Engineer: The binder covers a patch of strands and loops, edged by a helix, on phosphocarrier protein HPr from a Clostridia bacterium.

The target sequence is: MIIRQLKIVNEAGLHARPAAMFVNLASKFKSSILVEKGDDVYNAKSLISILSSKIVKGDIINLIIEGEDEELAEKALTSLIENML

The starting antibody Fv is: VH: QVQLVQSGGEVKKPGASVKVSCKASGYTFTKYSISWVRQAPGQGLEWMGWIQPLDGTTNYEQKFQGRVTMTTDTSTGTAYMELRSLTSDDTAVYYCARRGPPGDYDGYWRELVVWGQGTTVTVSS VL: DIQLTQSPDSLAVSLGERATINCKSSQSLLRSSDQKNVLAWYQQKPGQPPKLLIYWASNRASGVPDRFSGSGSGTDFTLTISSLQAEDVAVYYCQQLYSYPLTFGGGTKVDIK

This is the structural model for those sequences.
Amino acid sequence: MIIRQLKIVNEAGLHARPAAMFVNLASKFKSSILVEKGDDVYNAKSLISILSSKIVKGDIINLIIEGEDEELAEKALTSLIENML
Amino acid sequence: QVQLVQSGGEVKKPGASVKVSCKASGYTFTKYSISWVRQAPGQGLEWMGWIQPLDGTTNYEQKFQGRVTMTTDTSTGTAYMELRSLTSDDTAVYYCARRGPPGDYDGYWRELVVWGQGTTVTVSS
Amino acid sequence: DIQLTQSPDSLAVSLGERATINCKSSQSLLRSSDQKNVLAWYQQKPGQPPKLLIYWASNRASGVPDRFSGSGSGTDFTLTISSLQAEDVAVYYCQQLYSYPLTFGGGTKVDIK
Repeated sequence: MIIRQLKIVNEAGLHARPAAMFVNLASKFKSSILVEKGDDVYNAKSLISILSSKIVKGDIINLIIEGEDEELAEKALTSLIENML
Repeated sequence: QVQLVQSGGEVKKPGASVKVSCKASGYTFTKYSISWVRQAPGQGLEWMGWIQPLDGTTNYEQKFQGRVTMTTDTSTGTAYMELRSLTSDDTAVYYCARRGPPGDYDGYWRELVVWGQGTTVTVSS
Repeated sequence: DIQLTQSPDSLAVSLGERATINCKSSQSLLRSSDQKNVLAWYQQKPGQPPKLLIYWASNRASGVPDRFSGSGSGTDFTLTISSLQAEDVAVYYCQQLYSYPLTFGGGTKVDIK
């Protein structure tokens, strides 16, 4: 299990196209991938779940990743979030 | 208090199945995976696999693949491990354990921090 | 799969004396991404579940007495009990957390001499 703290730098946060990009990438991994914001956890492979989280620019989230490919998933999702337009 | 409370001991015949329960309390059940570890009499610990309750994702050790099914009921906060086609080699104490950080929150954690009391499964003719 | 060999299989130590337990891995447990040796030590008393003592080879888990210490790197690891107490009579297991399957050592039984 990897827990990675990230700051959302994208102007749109995790909404619209950024949310779809994030969910599509997360769905390529076999690992369980959760997004934690405050006390709530969201399924990173569910677009409805991610949209319901209402994550915006400047928010601090934790990625919680668990599985055989967890290291690859963490690197890919961290890179995507840090380089999101 | 974080607790894992397991179902009582069982006696099974070869070829039967067993389903062990593990009721979690004191934390957000969907946040952490539940792992299963067994211990044959006088033997060491053997990792079996884990399940993530939020999405149902499982990871099984290869030797149990095809014989084990791990499930959860998020409404009761309960994890289950079912082992099919039992033989005498499956006689063991079965533990559920929760992963989580033993120290600082963020990082790479695979440690088993909280353990259930164990469930003895005896397979005999 | 990563194999862990513990030695000795059992040892008897006088109260207040030092107990030393070794764990050897078939390959390095040094994780390059964070430079951690991903090895844990567990204590199991008779009739009880295992209890986490040490993570990352040398870090004590919360509530673990200072007499327990872990050391080593790469393939060779040691659990030391600096002054054995009566309550430390148990079986001690190492576990590698580097790669799946997350294998355990065979255990080391510690008794009072």

Numbering runs sequentially along the target, heavy chain (HC) and light chain (LC).

Analyst: All structures and effects here are a model's predictions, plausible but unconfirmed by measurement.

Engineer: HC Ser33 hydrogen-bonds to target Glu66, and HC Thr57 rests against target Ser32. Does HC S33N/T57Q improve complementarity?

Analyst: No, predicted binding worsens sharply, and the complex has no reliable placement. The longer side chains may crowd the interface, but either mutation could be responsible.

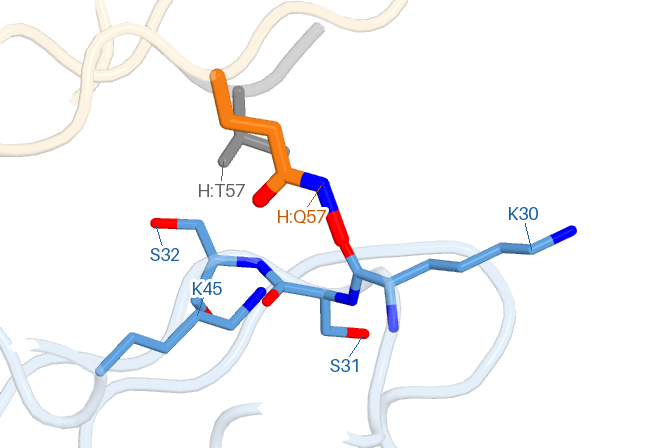
HC T57Q near target Lys30, Ser31 and Ser32, with the old side chain gray, the new one orange and target residues blue. These views use one predicted model apiece and draw its polar contacts as dashes; the text counts only contacts that most of the models share.

Engineer: HC Glu111, in CDR-H3, makes no stable target contact. Any binding penalty from E111F?

Analyst: None; it's a predicted bonus, and this becomes the current lead. Phe111 makes no stable contact either, but other HC residues shift. Arg99 and Trp109 settle against target Met1 as Tyr32 leaves it, and Pro102 replaces Pro101 and Tyr105 against target Ile3. The benefit may come indirectly, through loop shape.

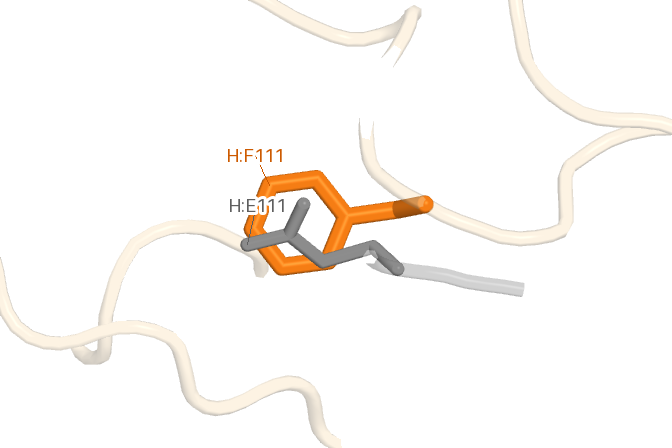
HC E111F, with no target residue close enough to draw.

Engineer: HC Gln52 lies against target Ser32 and Leu34. How would Q52A change the interaction?

Analyst: It would weaken it greatly, by prediction. Alanine only grazes Ser32 and loses Leu34, probably leaving a gap that glutamine fills.

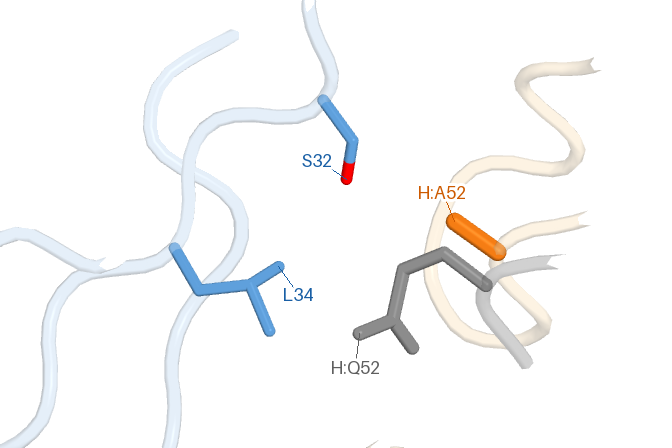
HC Q52A beside target Ser32 and Leu34.

Engineer: Could HC T57N, replacing the threonine against target Ser32, give a tighter hold?

Analyst: Yes, a tighter modelled hold, so it joins E111F in the current lead. Asn57 hydrogen-bonds to target Ser32 and the Lys30 backbone. Its short amide can both donate and accept, which seems to suit this polar edge.

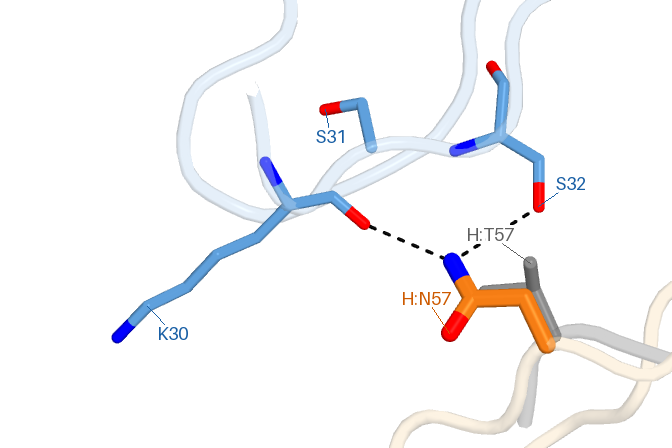
HC T57N beside target Lys30, Ser31 and Ser32.

Engineer: HC Asn57 has those two bonds, and HC Trp109 covers target Met1, Ile2 and Ile3. Is the binder improved by N57D/W109Y?

Analyst: It appears not; predicted binding is far worse, with no dependable arrangement. Aspartate lacks the amide's donor and tyrosine offers less nonpolar surface, so either could contribute.

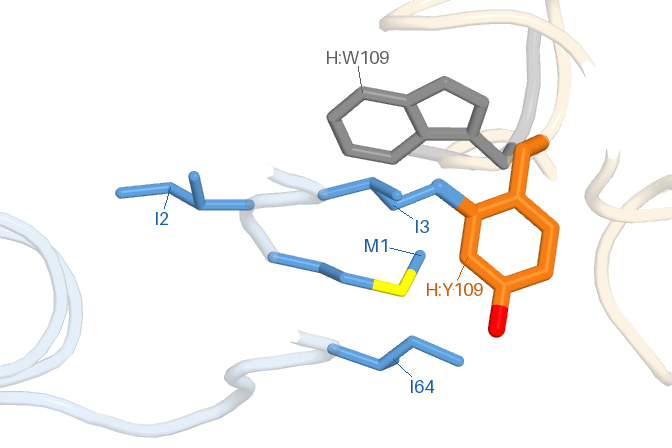
HC W109Y near target Met1, Ile2, Ile3 and Ile64.

Engineer: HC Gln52 meets target Ser32 and Leu34, while HC Leu54 nestles among target Leu34, Val41, Tyr42 and Asn43. Does Q52L/L54A improve the fit?

Analyst: No, computed binding falls steeply, and the docking becomes uncertain. Alanine probably underfills that largely hydrophobic patch, and leucine removes polarity beside Ser32, though this round can't separate the effects.

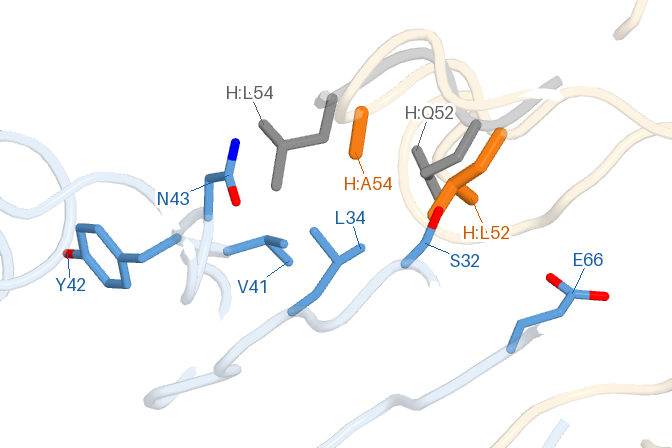
HC Q52L/L54A near target Ser32, Leu34, Val41, Tyr42 and Asn43.

Engineer: HC Asp55 and Asn57 both hydrogen-bond to target Ser32, and Asn57 also bonds to the target Lys30 backbone. Any penalty from D55G/N57G?

Analyst: Yes, a large predicted penalty. Gly55 just brushes target Asn43 and Gly57 has no lasting contact, although HC Trp50 now touches Ser32. The hydrogen bonds are gone, and two glycines may also loosen CDR-H2.

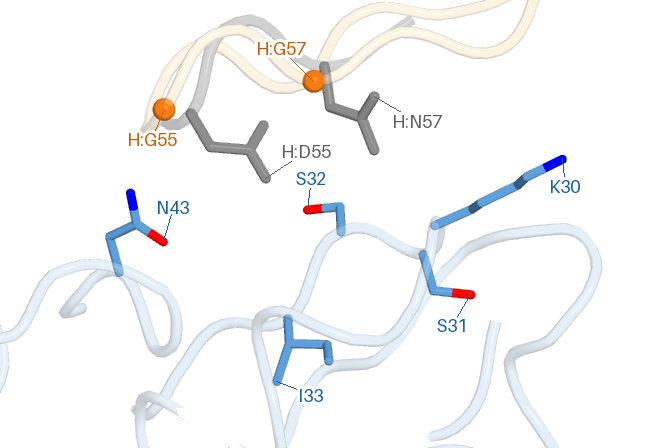
HC D55G/N57G near target Lys30, Ser32 and Asn43.

Engineer: How would HC D55N alone, at that bond to target Ser32, change the interaction?

Analyst: It would weaken it in the model. Asn55 keeps the bond, but HC Asn57 loses both of its own and merely rests against Ser32, as HC Trp50 now does. Aspartate may help organize its neighbor's bonding.

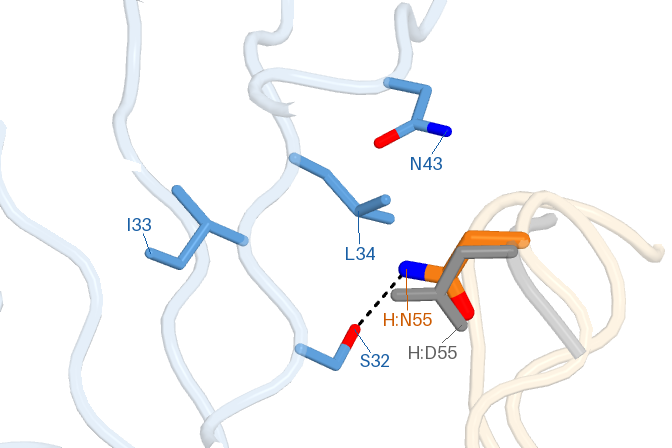
HC D55N near target Ser32, Leu34 and Asn43.

Engineer: HC Trp50 leans on target Glu66, and HC Leu54 fills the patch around target Leu34 and Val41. Could W50K/L54R tighten the hold?

Analyst: No, a much looser hold is expected, with no trustworthy binding position. Flexible, charged side chains may be poor replacements for these nonpolar ones, even with Glu66 nearby. Their individual effects are unknown.

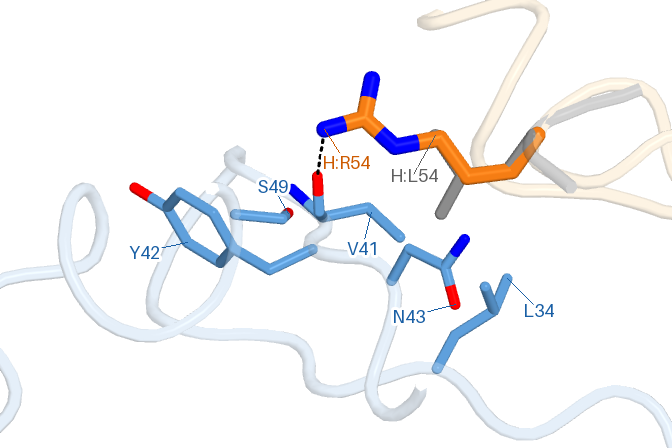
HC L54R near target Leu34, Val41, Tyr42 and Asn43.

Engineer: HC Asn57 bonds to target Lys30 and Ser32, while HC Asn59 skims target Glu68. Is the binder improved by N57D/N59I?

Analyst: It appears not; predicted binding drops heavily, and the geometry is unresolved. Both pairs containing N57D fare badly, which casts suspicion on aspartate there without isolating it.

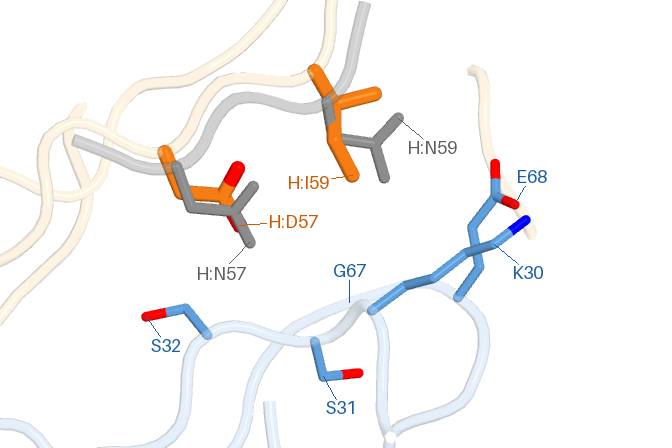
HC N57D/N59I near target Lys30, Ser32 and Glu68.

Engineer: HC Tyr32 has no persistent target contact in the current lead. Does Y32F improve complementarity?

Analyst: No, predicted binding is essentially unchanged, so tyrosine stays. Phenylalanine makes no persistent contact either, suggesting the hydroxyl matters little.

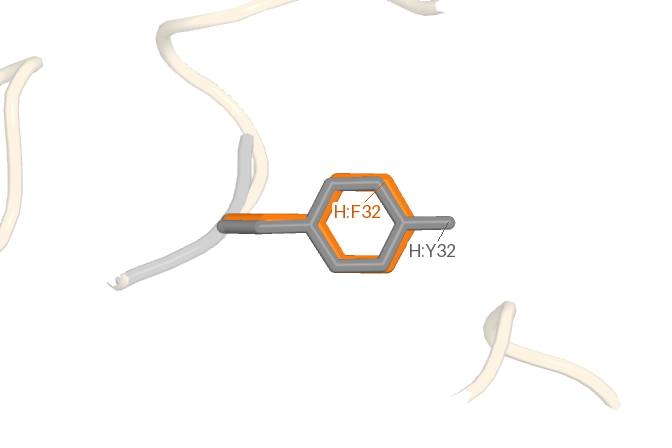
HC Y32F, with no target residue near enough to show.

Engineer: Any penalty from HC N57K, at the asparagine bonded to target Lys30 and Ser32?

Analyst: Yes, a severe computed penalty. Lysine retains a bond to the Lys30 backbone but only lies against Ser32. It is probably too long to make both bonds, and its charge may be unwelcome near Lys30.

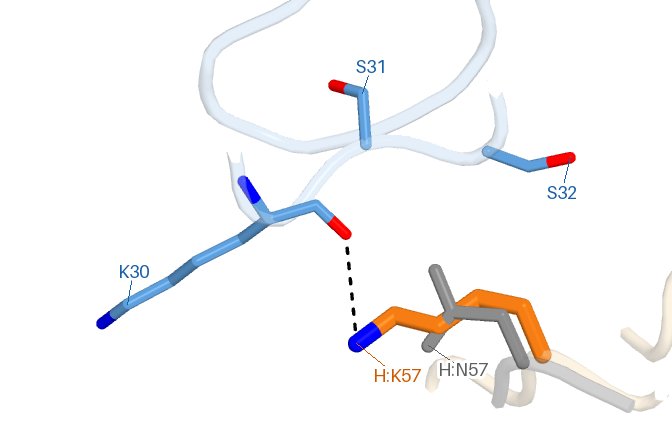
HC N57K beside target Lys30, Ser31 and Ser32.

Engineer: HC Pro101 has no regular target contact now. HC Arg110 bonds to the target Met1 backbone and forms a salt bridge with target Glu70. How would P101D/R110V change the interaction?

Analyst: It would strengthen it, by prediction, and both mutations enter the current lead. Asp101 has no regular contact, Val110 only brushes Met1, and HC Trp109 loses target Ile2. The contacts don't explain the gain, and neither mutation can be credited alone.

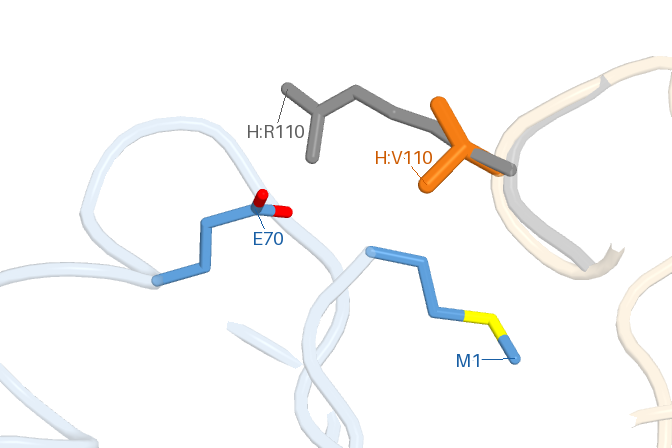
HC R110V near target Met1 and Glu70.

Engineer: LC Tyr100 lies against target Gly67 and Glu68. Could Y100H give a tighter hold?

Analyst: No, the modelled hold is far looser. Histidine touches the same residues, and HC Trp50 adds contact with target Ser32, so the contacts offer little explanation. The smaller, more polar ring may cover this loop less well.

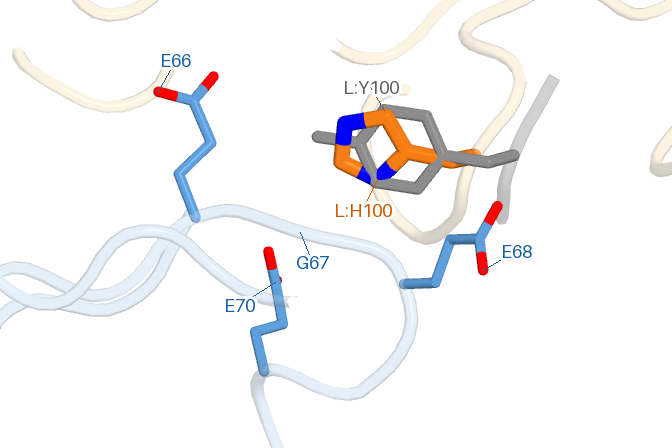
LC Y100H near target Glu66, Gly67 and Glu68.

Engineer: HC Trp50 rests on target Glu66. Is the binder improved by W50P?

Analyst: It appears not; predicted binding worsens. Proline hardly reaches Glu66, and HC Arg99 loses its close fit against that residue. HC Lys31 leaves target Ile64, while HC Asn57 trades its bond to target Ser32 for simple contact. The large ring probably supports the surrounding interface.

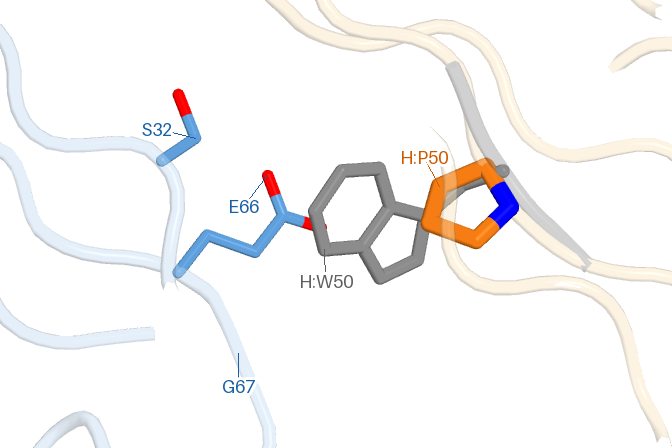
HC W50P near target Ser32, Glu66 and Gly67.

Engineer: Which design comes out best?

Analyst: The one carrying HC T57N/P101D/R110V/E111F. Its predicted binding is far better than the start's, and its interface is confidently modelled.

Its sequence is: VH: QVQLVQSGGEVKKPGASVKVSCKASGYTFTKYSISWVRQAPGQGLEWMGWIQPLDGNTNYEQKFQGRVTMTTDTSTGTAYMELRSLTSDDTAVYYCARRGDPGDYDGYWVFLVVWGQGTTVTVSS VL: DIQLTQSPDSLAVSLGERATINCKSSQSLLRSSDQKNVLAWYQQKPGQPPKLLIYWASNRASGVPDRFSGSGSGTDFTLTISSLQAEDVAVYYCQQLYSYPLTFGGGTKVDIK

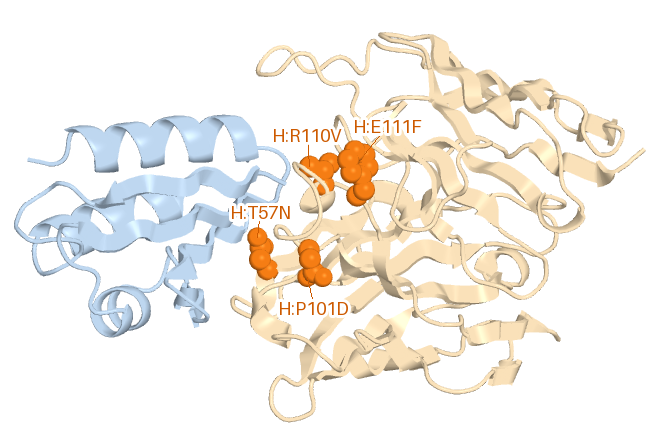
The whole final complex, with the target pale blue, the binder pale orange and the mutated side chains as orange spheres.

Engineer: What does this target want from a binder?

Analyst: The predictions favor short polar side chains around target Ser32 and the Lys30 backbone, specifically HC Asp55 and Asn57. Beside them, HC Gln52 supplies the reach to target Leu34, and HC Leu54 covers the hydrophobic patch, though it is only varied in pairs. Large aromatics are favored at HC Trp50 and LC Tyr100, against target Glu66 through Glu68.

The modelled interface also has salt bridges from HC Lys31 to target Glu36 and HC Arg99 to target Glu66, plus HC Ser33's hydrogen bond to Glu66. HC Pro102 and Trp109 provide nonpolar cover at the target's N-terminus. CDR-H3 has room for change at 101, 110 and 111, and the salt bridge to target Glu70 appears dispensable.

The predictions argue against shrinking the contacting side chains in CDR-H2 or at LC 100, neutralizing HC Asp55, or putting lysine, and possibly aspartate, at HC 57.